User: The target is a pentapeptide repeat-containing protein from Mesorhizobium.

Target sequence: MLGGRIKQRIVSTVLAVGLGTSYSTAFDLDAVERLRSKAICADCDLSGASMTGSYLPGAILTNANLTGVDLKESNMNGADLSRANFSGAELSGASLNYANLSGANLSNANLSKASLSGANLSNASLSGAVLTGASLRGARLAQVQLSGANLEGANLHLVLT

Starting minibinder sequence: MSDDEIEETVSELLSELSEEDLEELLEVLSSDEEPDPEEFSKLKFRLAEKYEGNSAKILEAFAVILLAFRGPGGKKKGKLVRRIIERIKNR

Structure prediction before any mutation:
Amino acid sequence: MLGGRIKQRIVSTVLAVGLGTSYSTAFDLDAVERLRSKAICADCDLSGASMTGSYLPGAILTNANLTGVDLKESNMNGADLSRANFSGAELSGASLNYANLSGANLSNANLSKASLSGANLSNASLSGAVLTGASLRGARLAQVQLSGANLEGANLHLVLT
Amino acid sequence: MSDDEIEETVSELLSELSEEDLEELLEVLSSDEEPDPEEFSKLKFRLAEKYEGNSAKILEAFAVILLAFRGPGGKKKGKLVRRIIERIKNR
């Protein structure tokens, strides 16, 4: 029986509480398990998953669908998130230092108080994103789209444009 | 992260790599300065695929190494990381 229960802490939280609205429950449950066990889920559909506080340093999530995902307070330092779709994601307090977010879609994401020090955001969209209090110290922002982004209190020291 | 924490973490996370793969990692980390990002990333992906059952450990190790080189004291911590990997390779 079944060992599936040990691996479901993130998944069961989503299933138990997500029924109040339909906005956050479109993900592939096998994808969440693969990410949790191997830290590799390139091209995965993780949209709407609740993964608050996840420990994913160095994870490989290239080209993943992470729309509307909850990764508040997670550790994704050094992760490869290139071309991932984070549209509308909840990333407040997340640690993304030195992550590769090149070409990622972070439109309307909540990155308040997130740490993005040294992250590569070249060619990413942050249109409408909330970056209040975030650290972008040393981040690469070449060709980033920022229209409508809220950068109040963000640390932009040493950024590369 | 203190030097002792880096040593314990990197040693544990890379303990299952073959001698050949540890040597390739040392080549990518051949100086005390930050490794070439493209080479570092390519090796990360390849080893995570090769060691699929331990990919999360390998990916965490690569994140710890990257942060060691790019954080405060990077040249000194780069030397530490290389010494740790040499020790694992030779045991």

Expert: All structures and binding effects discussed here are computed predictions, not measurements.

User: In the computational model, does L to E at binder position 67 tighten or loosen the complex?

Expert: It loosens the modelled complex greatly. The binder's L67, on helix 4, rests against target N77 and Y98, whereas the glutamate variant has no reliable placement. This parent sequence may depend on that nonpolar contact, and it stays unchanged.

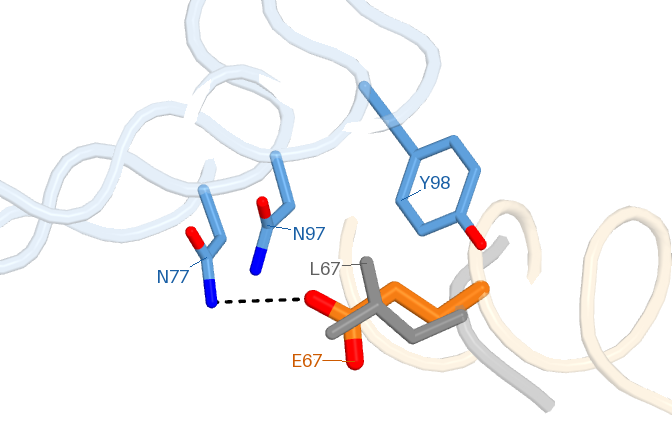
L to E at position 67, with the old side chain gray, the new one orange, and target N77, N97 and Y98 blue. Dashes in these pictures mark polar contacts in a single prediction; the description keeps to bonds found in a majority of the models.

User: Tell me whether the variant with S to V at position 55 gains or loses affinity.

Expert: It loses much of its predicted affinity. S55, on helix 4, hydrogen-bonds to the backbone of target K38 and touches I40. With valine, the model finds no convincing complex, possibly because the hydroxyl is gone. Serine stays.

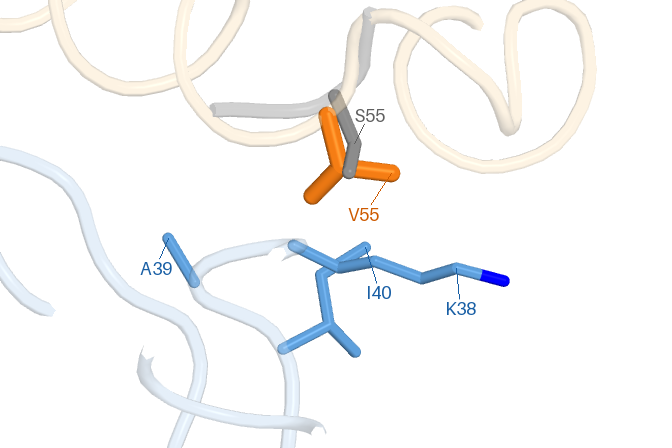
S to V at position 55, laid onto the parent's pose, with target K38, A39 and I40.

User: If we change L to A at position 67, do we lose affinity?

Expert: Yes, predicted affinity falls steeply, and the binder's placement becomes uncertain. Alanine adds no charge, which suggests that losing leucine's packing against target N77 and Y98 is enough to unsettle this particular parent sequence.

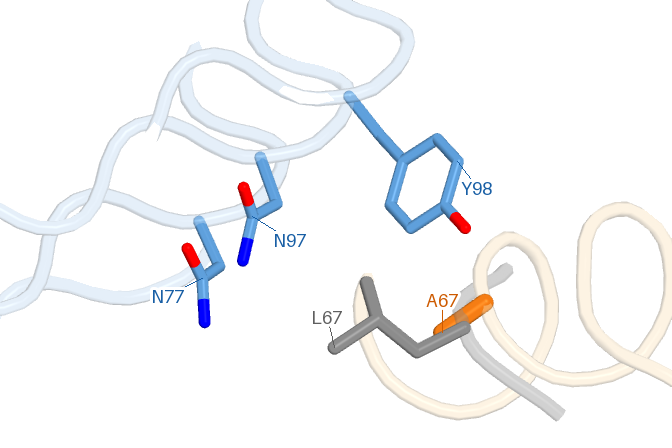
L to A at position 67, with target N77, N97 and Y98.

User: Could A to L at position 48 give the binder a tighter hold?

Expert: No, a far looser hold is predicted. A48, on helix 3, only grazes target I40, and the leucine variant has no dependable docking. There may be too little room for a larger side chain, so alanine stays.

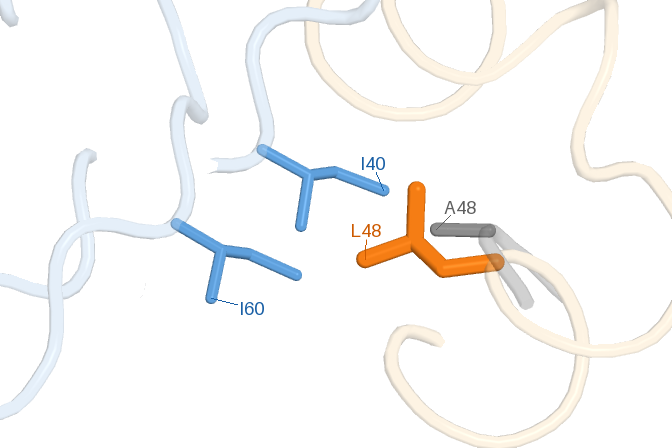
A to L at position 48, laid onto the parent's pose, with target I40 and I60.

User: In the model, does E to K at position 52 tighten or loosen the complex?

Expert: It loosens the modelled complex severely. E52, in a binder loop, forms a salt bridge with target K38. Lysine probably turns that attraction into repulsion, though there is no trustworthy structure to confirm it. The substitution is dropped.

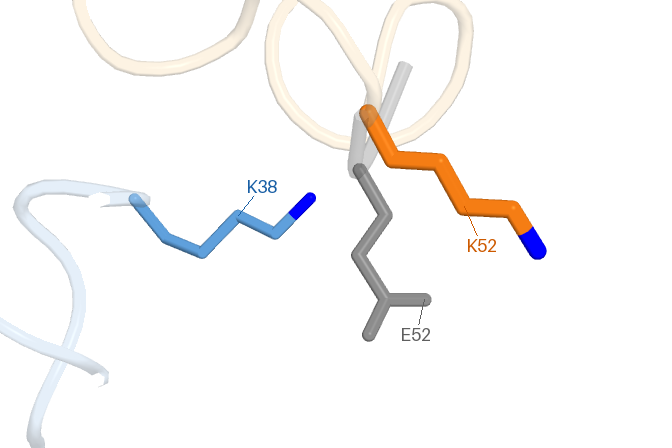
E to K at position 52, with target K38.

User: Tell me whether A to R at position 56 gains or loses affinity.

Expert: It gains predicted affinity. A56, on helix 4, makes a backbone-to-backbone hydrogen bond with target K38. Arginine instead hydrogen-bonds to the backbones of target R36 and Y55 and lies against S37 and K38. Its length and hydrogen-bond donors seem well suited to reaching exposed carbonyls. This variant becomes the parent sequence.

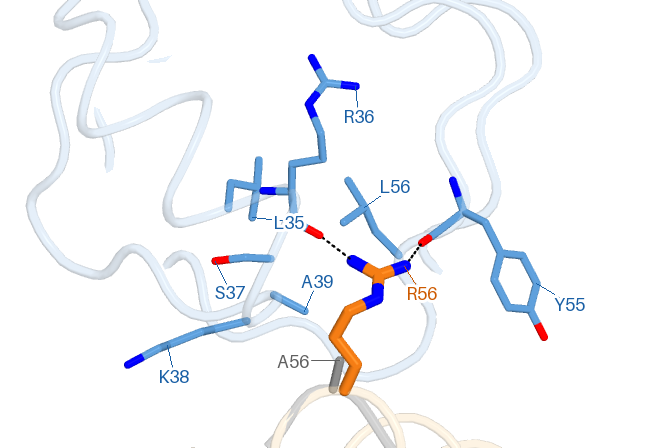
A to R at position 56, with target L35, R36, S37, K38, A39, Y55 and L56.

User: If we change L to E at position 67 in this parent sequence, do we lose affinity?

Expert: No, we gain it in the prediction. Glutamate still touches target Y98 but leaves N77, and binder R70 loses its backbone hydrogen bond to Y98. Those losses do not explain the gain. The same substitution fares very badly in the first round, so R56 may anchor the binder enough to make leucine dispensable. E67 is carried forward.

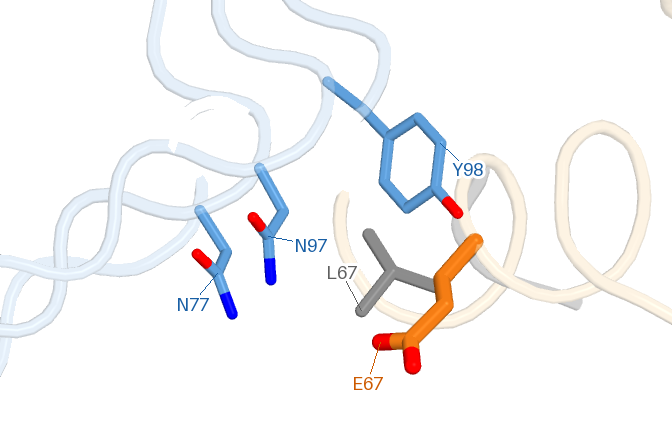
L to E at position 67, with target N77, N97 and Y98.

User: Could R to G at position 70 give a tighter hold?

Expert: No, the predicted hold stays similar. R70, on helix 4, leans on target Y98 and hydrogen-bonds to the backbone of G118. Glycine gives these up but bonds to Y98 through its own backbone, which may compensate. The parent sequence keeps R70.

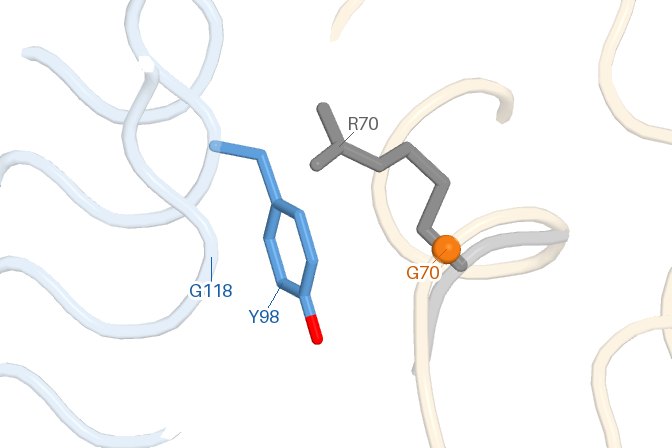
R to G at position 70, with target Y98 and G118.

User: In the model, does A to N at position 63 tighten or loosen the complex?

Expert: It loosens the modelled complex greatly. A63, on helix 4, sits against target P57. Asparagine keeps that contact, reaches N77 and hydrogen-bonds to the backbone of G78. Fitting a larger polar group into this space may cost more than the added contacts repay. Alanine stays.

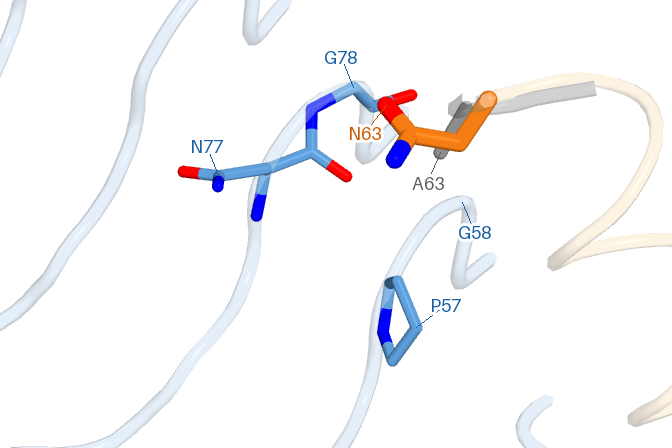
A to N at position 63, with target P57, G58, N77 and G78.

User: Tell me whether F to R at position 45 gains or loses affinity.

Expert: It gains predicted affinity. F45, on helix 3, presses against target I60, and arginine preserves that contact while adding a salt bridge to D80. Target D80 also picks up a hydrogen bond from binder S41 and a salt bridge from binder K44. Arginine plausibly suits this patch because its stem covers the nonpolar residue while its tip meets the acid. R45 joins the parent sequence.

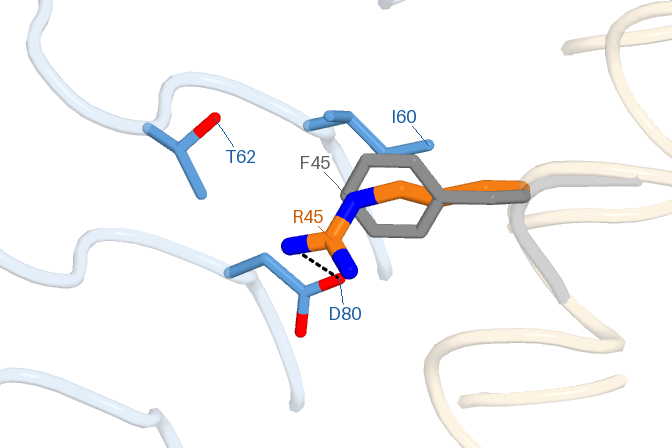
F to R at position 45, with target I60, T62 and D80.

User: If we change K to S at position 44, do we lose affinity?

Expert: Yes, computed affinity falls. From helix 3, K44 hydrogen-bonds to the backbones of target G58 and G78 and pairs with D80. Serine makes no lasting contact, presumably because it is too short. Lysine stays.

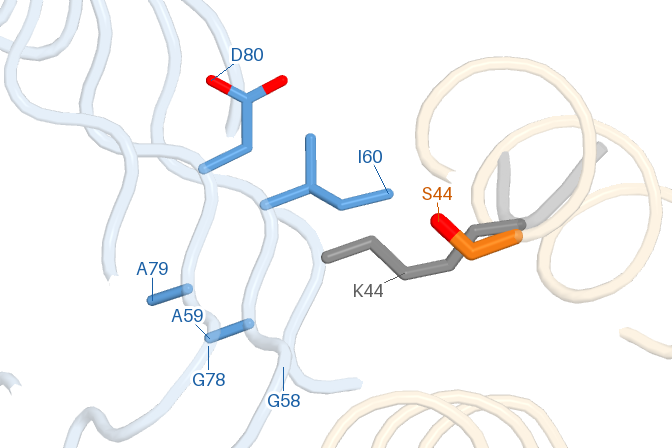
K to S at position 44, with target G58, A59, I60, G78, A79 and D80.

User: Could E to A at position 67 give a tighter hold?

Expert: No, the modelled hold is about the same. Both side chains touch target Y98, so glutamate's charge seems unnecessary here. Binder K44 also loses its salt bridge to target D80 without evident cost, suggesting that its bonds to the target backbone matter more. The parent sequence keeps E67.

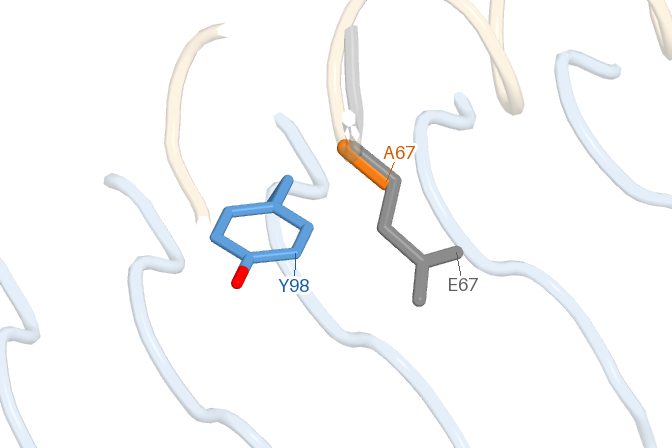
E to A at position 67, with target Y98.

User: In the model, does E to F at position 60 tighten or loosen the complex?

Expert: It loosens the modelled complex. E60, on helix 4, lies against target Y55 and P57 and hydrogen-bonds to Y55. Phenylalanine retains the packing but cannot make that bond, a likely reason for the decline. Glutamate stays.

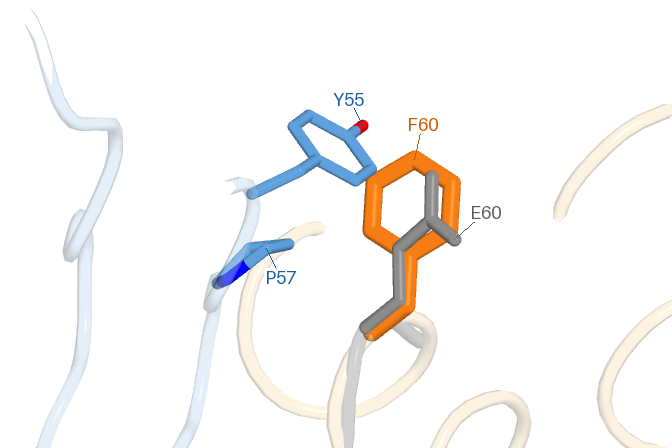
E to F at position 60, with target Y55 and P57.

User: Tell me whether A to E at position 63 gains or loses affinity.

Expert: It loses a great deal of predicted affinity. Alanine touches target P57, while glutamate extends to N77 as well. Since neutral asparagine also does very poorly, size or polarity is a likelier cause than charge alone. A63 is retained.

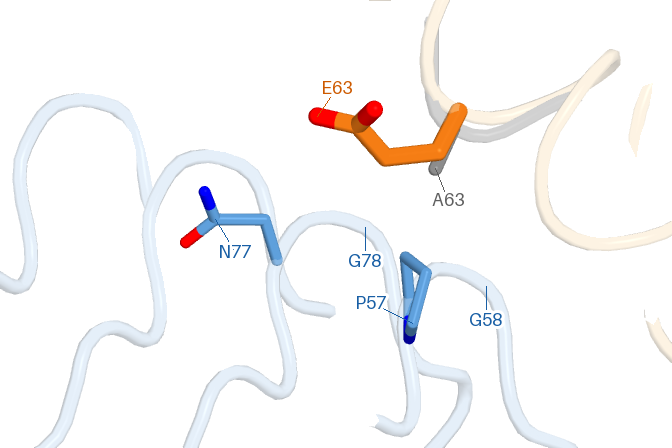
A to E at position 63, with target P57, G58, N77 and G78.

User: If we change R to K at position 56, do we lose affinity?

Expert: No, predicted affinity is kept. Lysine preserves the hydrogen bond to the backbone of target R36, loses the one to Y55, and rests on A39 in place of S37 and K38. A long, positive side chain reaching R36 may be sufficient. With no gain, R56 stays.

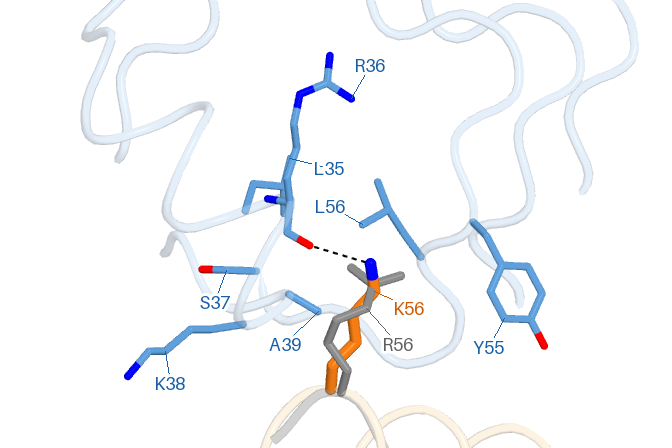
R to K at position 56, with target L35, R36, S37, K38, A39, Y55 and L56.

User: Could L to N at position 13 give a tighter hold?

Expert: Yes, a tighter hold is predicted. Position 13 is on helix 1, where neither residue makes a steady contact with the target, so the contacts do not explain the result. N13 enters the parent sequence.

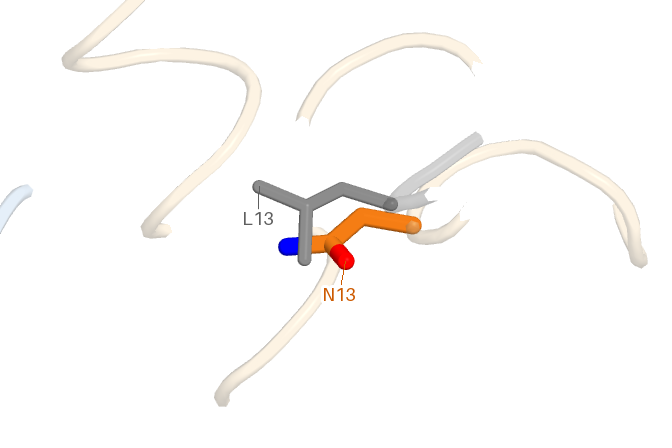
L to N at position 13, with no target residue near enough to draw.

User: In the model, does K to H at position 44 tighten or loosen the complex?

Expert: It loosens the modelled complex sharply. In this parent sequence, K44 hydrogen-bonds to the backbones of target G58 and G78 and touches I60. Histidine bonds to and rests against G58 alone, probably lacking the reach to bridge the glycines. Binder L59 also loses contact with target I40, and a new salt bridge between binder E34 and target R140 does not make up the loss. K44 stays.

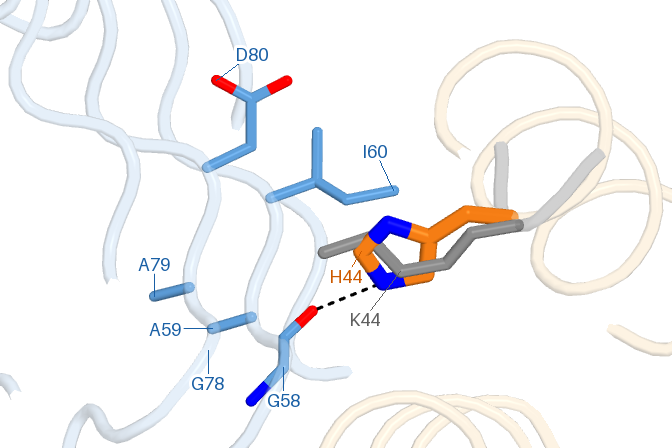
K to H at position 44, with target G58, A59, I60, G78, A79 and D80.

User: Tell me whether E to A at position 67 gains or loses affinity now that N13 is present.

Expert: Neither; predicted affinity is essentially unchanged. Alanine again takes over glutamate's contact with target Y98, supporting the idea that the charge contributes little. E67 remains.

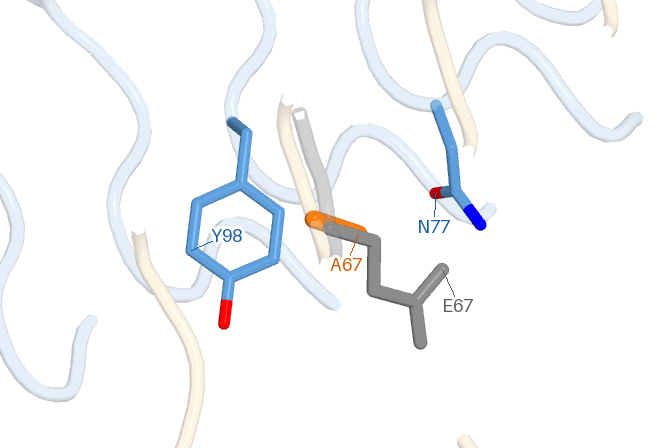
E to A at position 67, with target N77 and Y98.

User: Which design is best overall, and what does this target want from a binder?

Expert: The best design carries L to N at position 13, F to R at position 45, A to R at position 56 and L to E at position 67. It is predicted to bind far better than the start, with a confidently modelled interface.

Final sequence: MSDDEIEETVSENLSELSEEDLEELLEVLSSDEEPDPEEFSKLKRRLAEKYEGNSRKILEAFAVILEAFRGPGGKKKGKLVRRIIERIKNR

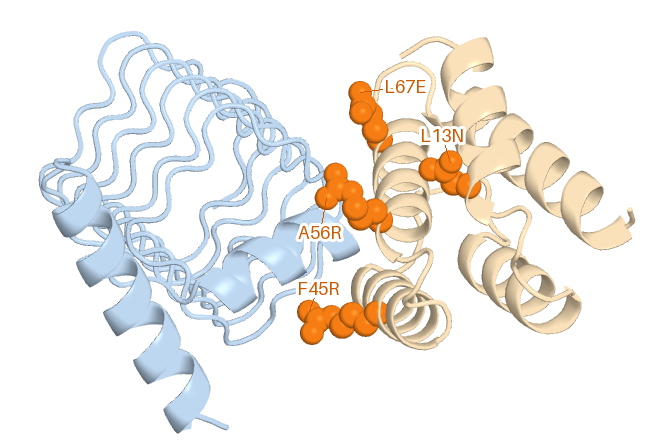
The whole final complex, with the target pale blue, the binder pale orange, and side chains that differ from the start as orange spheres.

The predictions favor an interface built on binder helices 3 and 4, with long, positive side chains at key positions. Lysine at 44 bridges the backbones of target G58 and G78, arginine at 45 meets target I60 and D80, and arginine or lysine at 56 reaches the backbone of target R36.

They also favor keeping an acid at 52 and serine at 55 for target K38, and glutamate at 60 for target Y55. Binder L59 covers target A39, I40, G58 and I60, and binder L66 touches target Y98, though neither leucine is varied. Position 70 tolerates glycine, and asparagine at 13 helps for unclear reasons.

Position 67 depends on context: the starting design prefers leucine, while glutamate is favored once R56 is present, and alanine matches it in later parent sequences. The predictions argue against enlarging the alanines at 48 and 63, shortening K44, reversing the charge at 52, or replacing the hydrogen-bonding groups at 55 and 60 with nonpolar ones.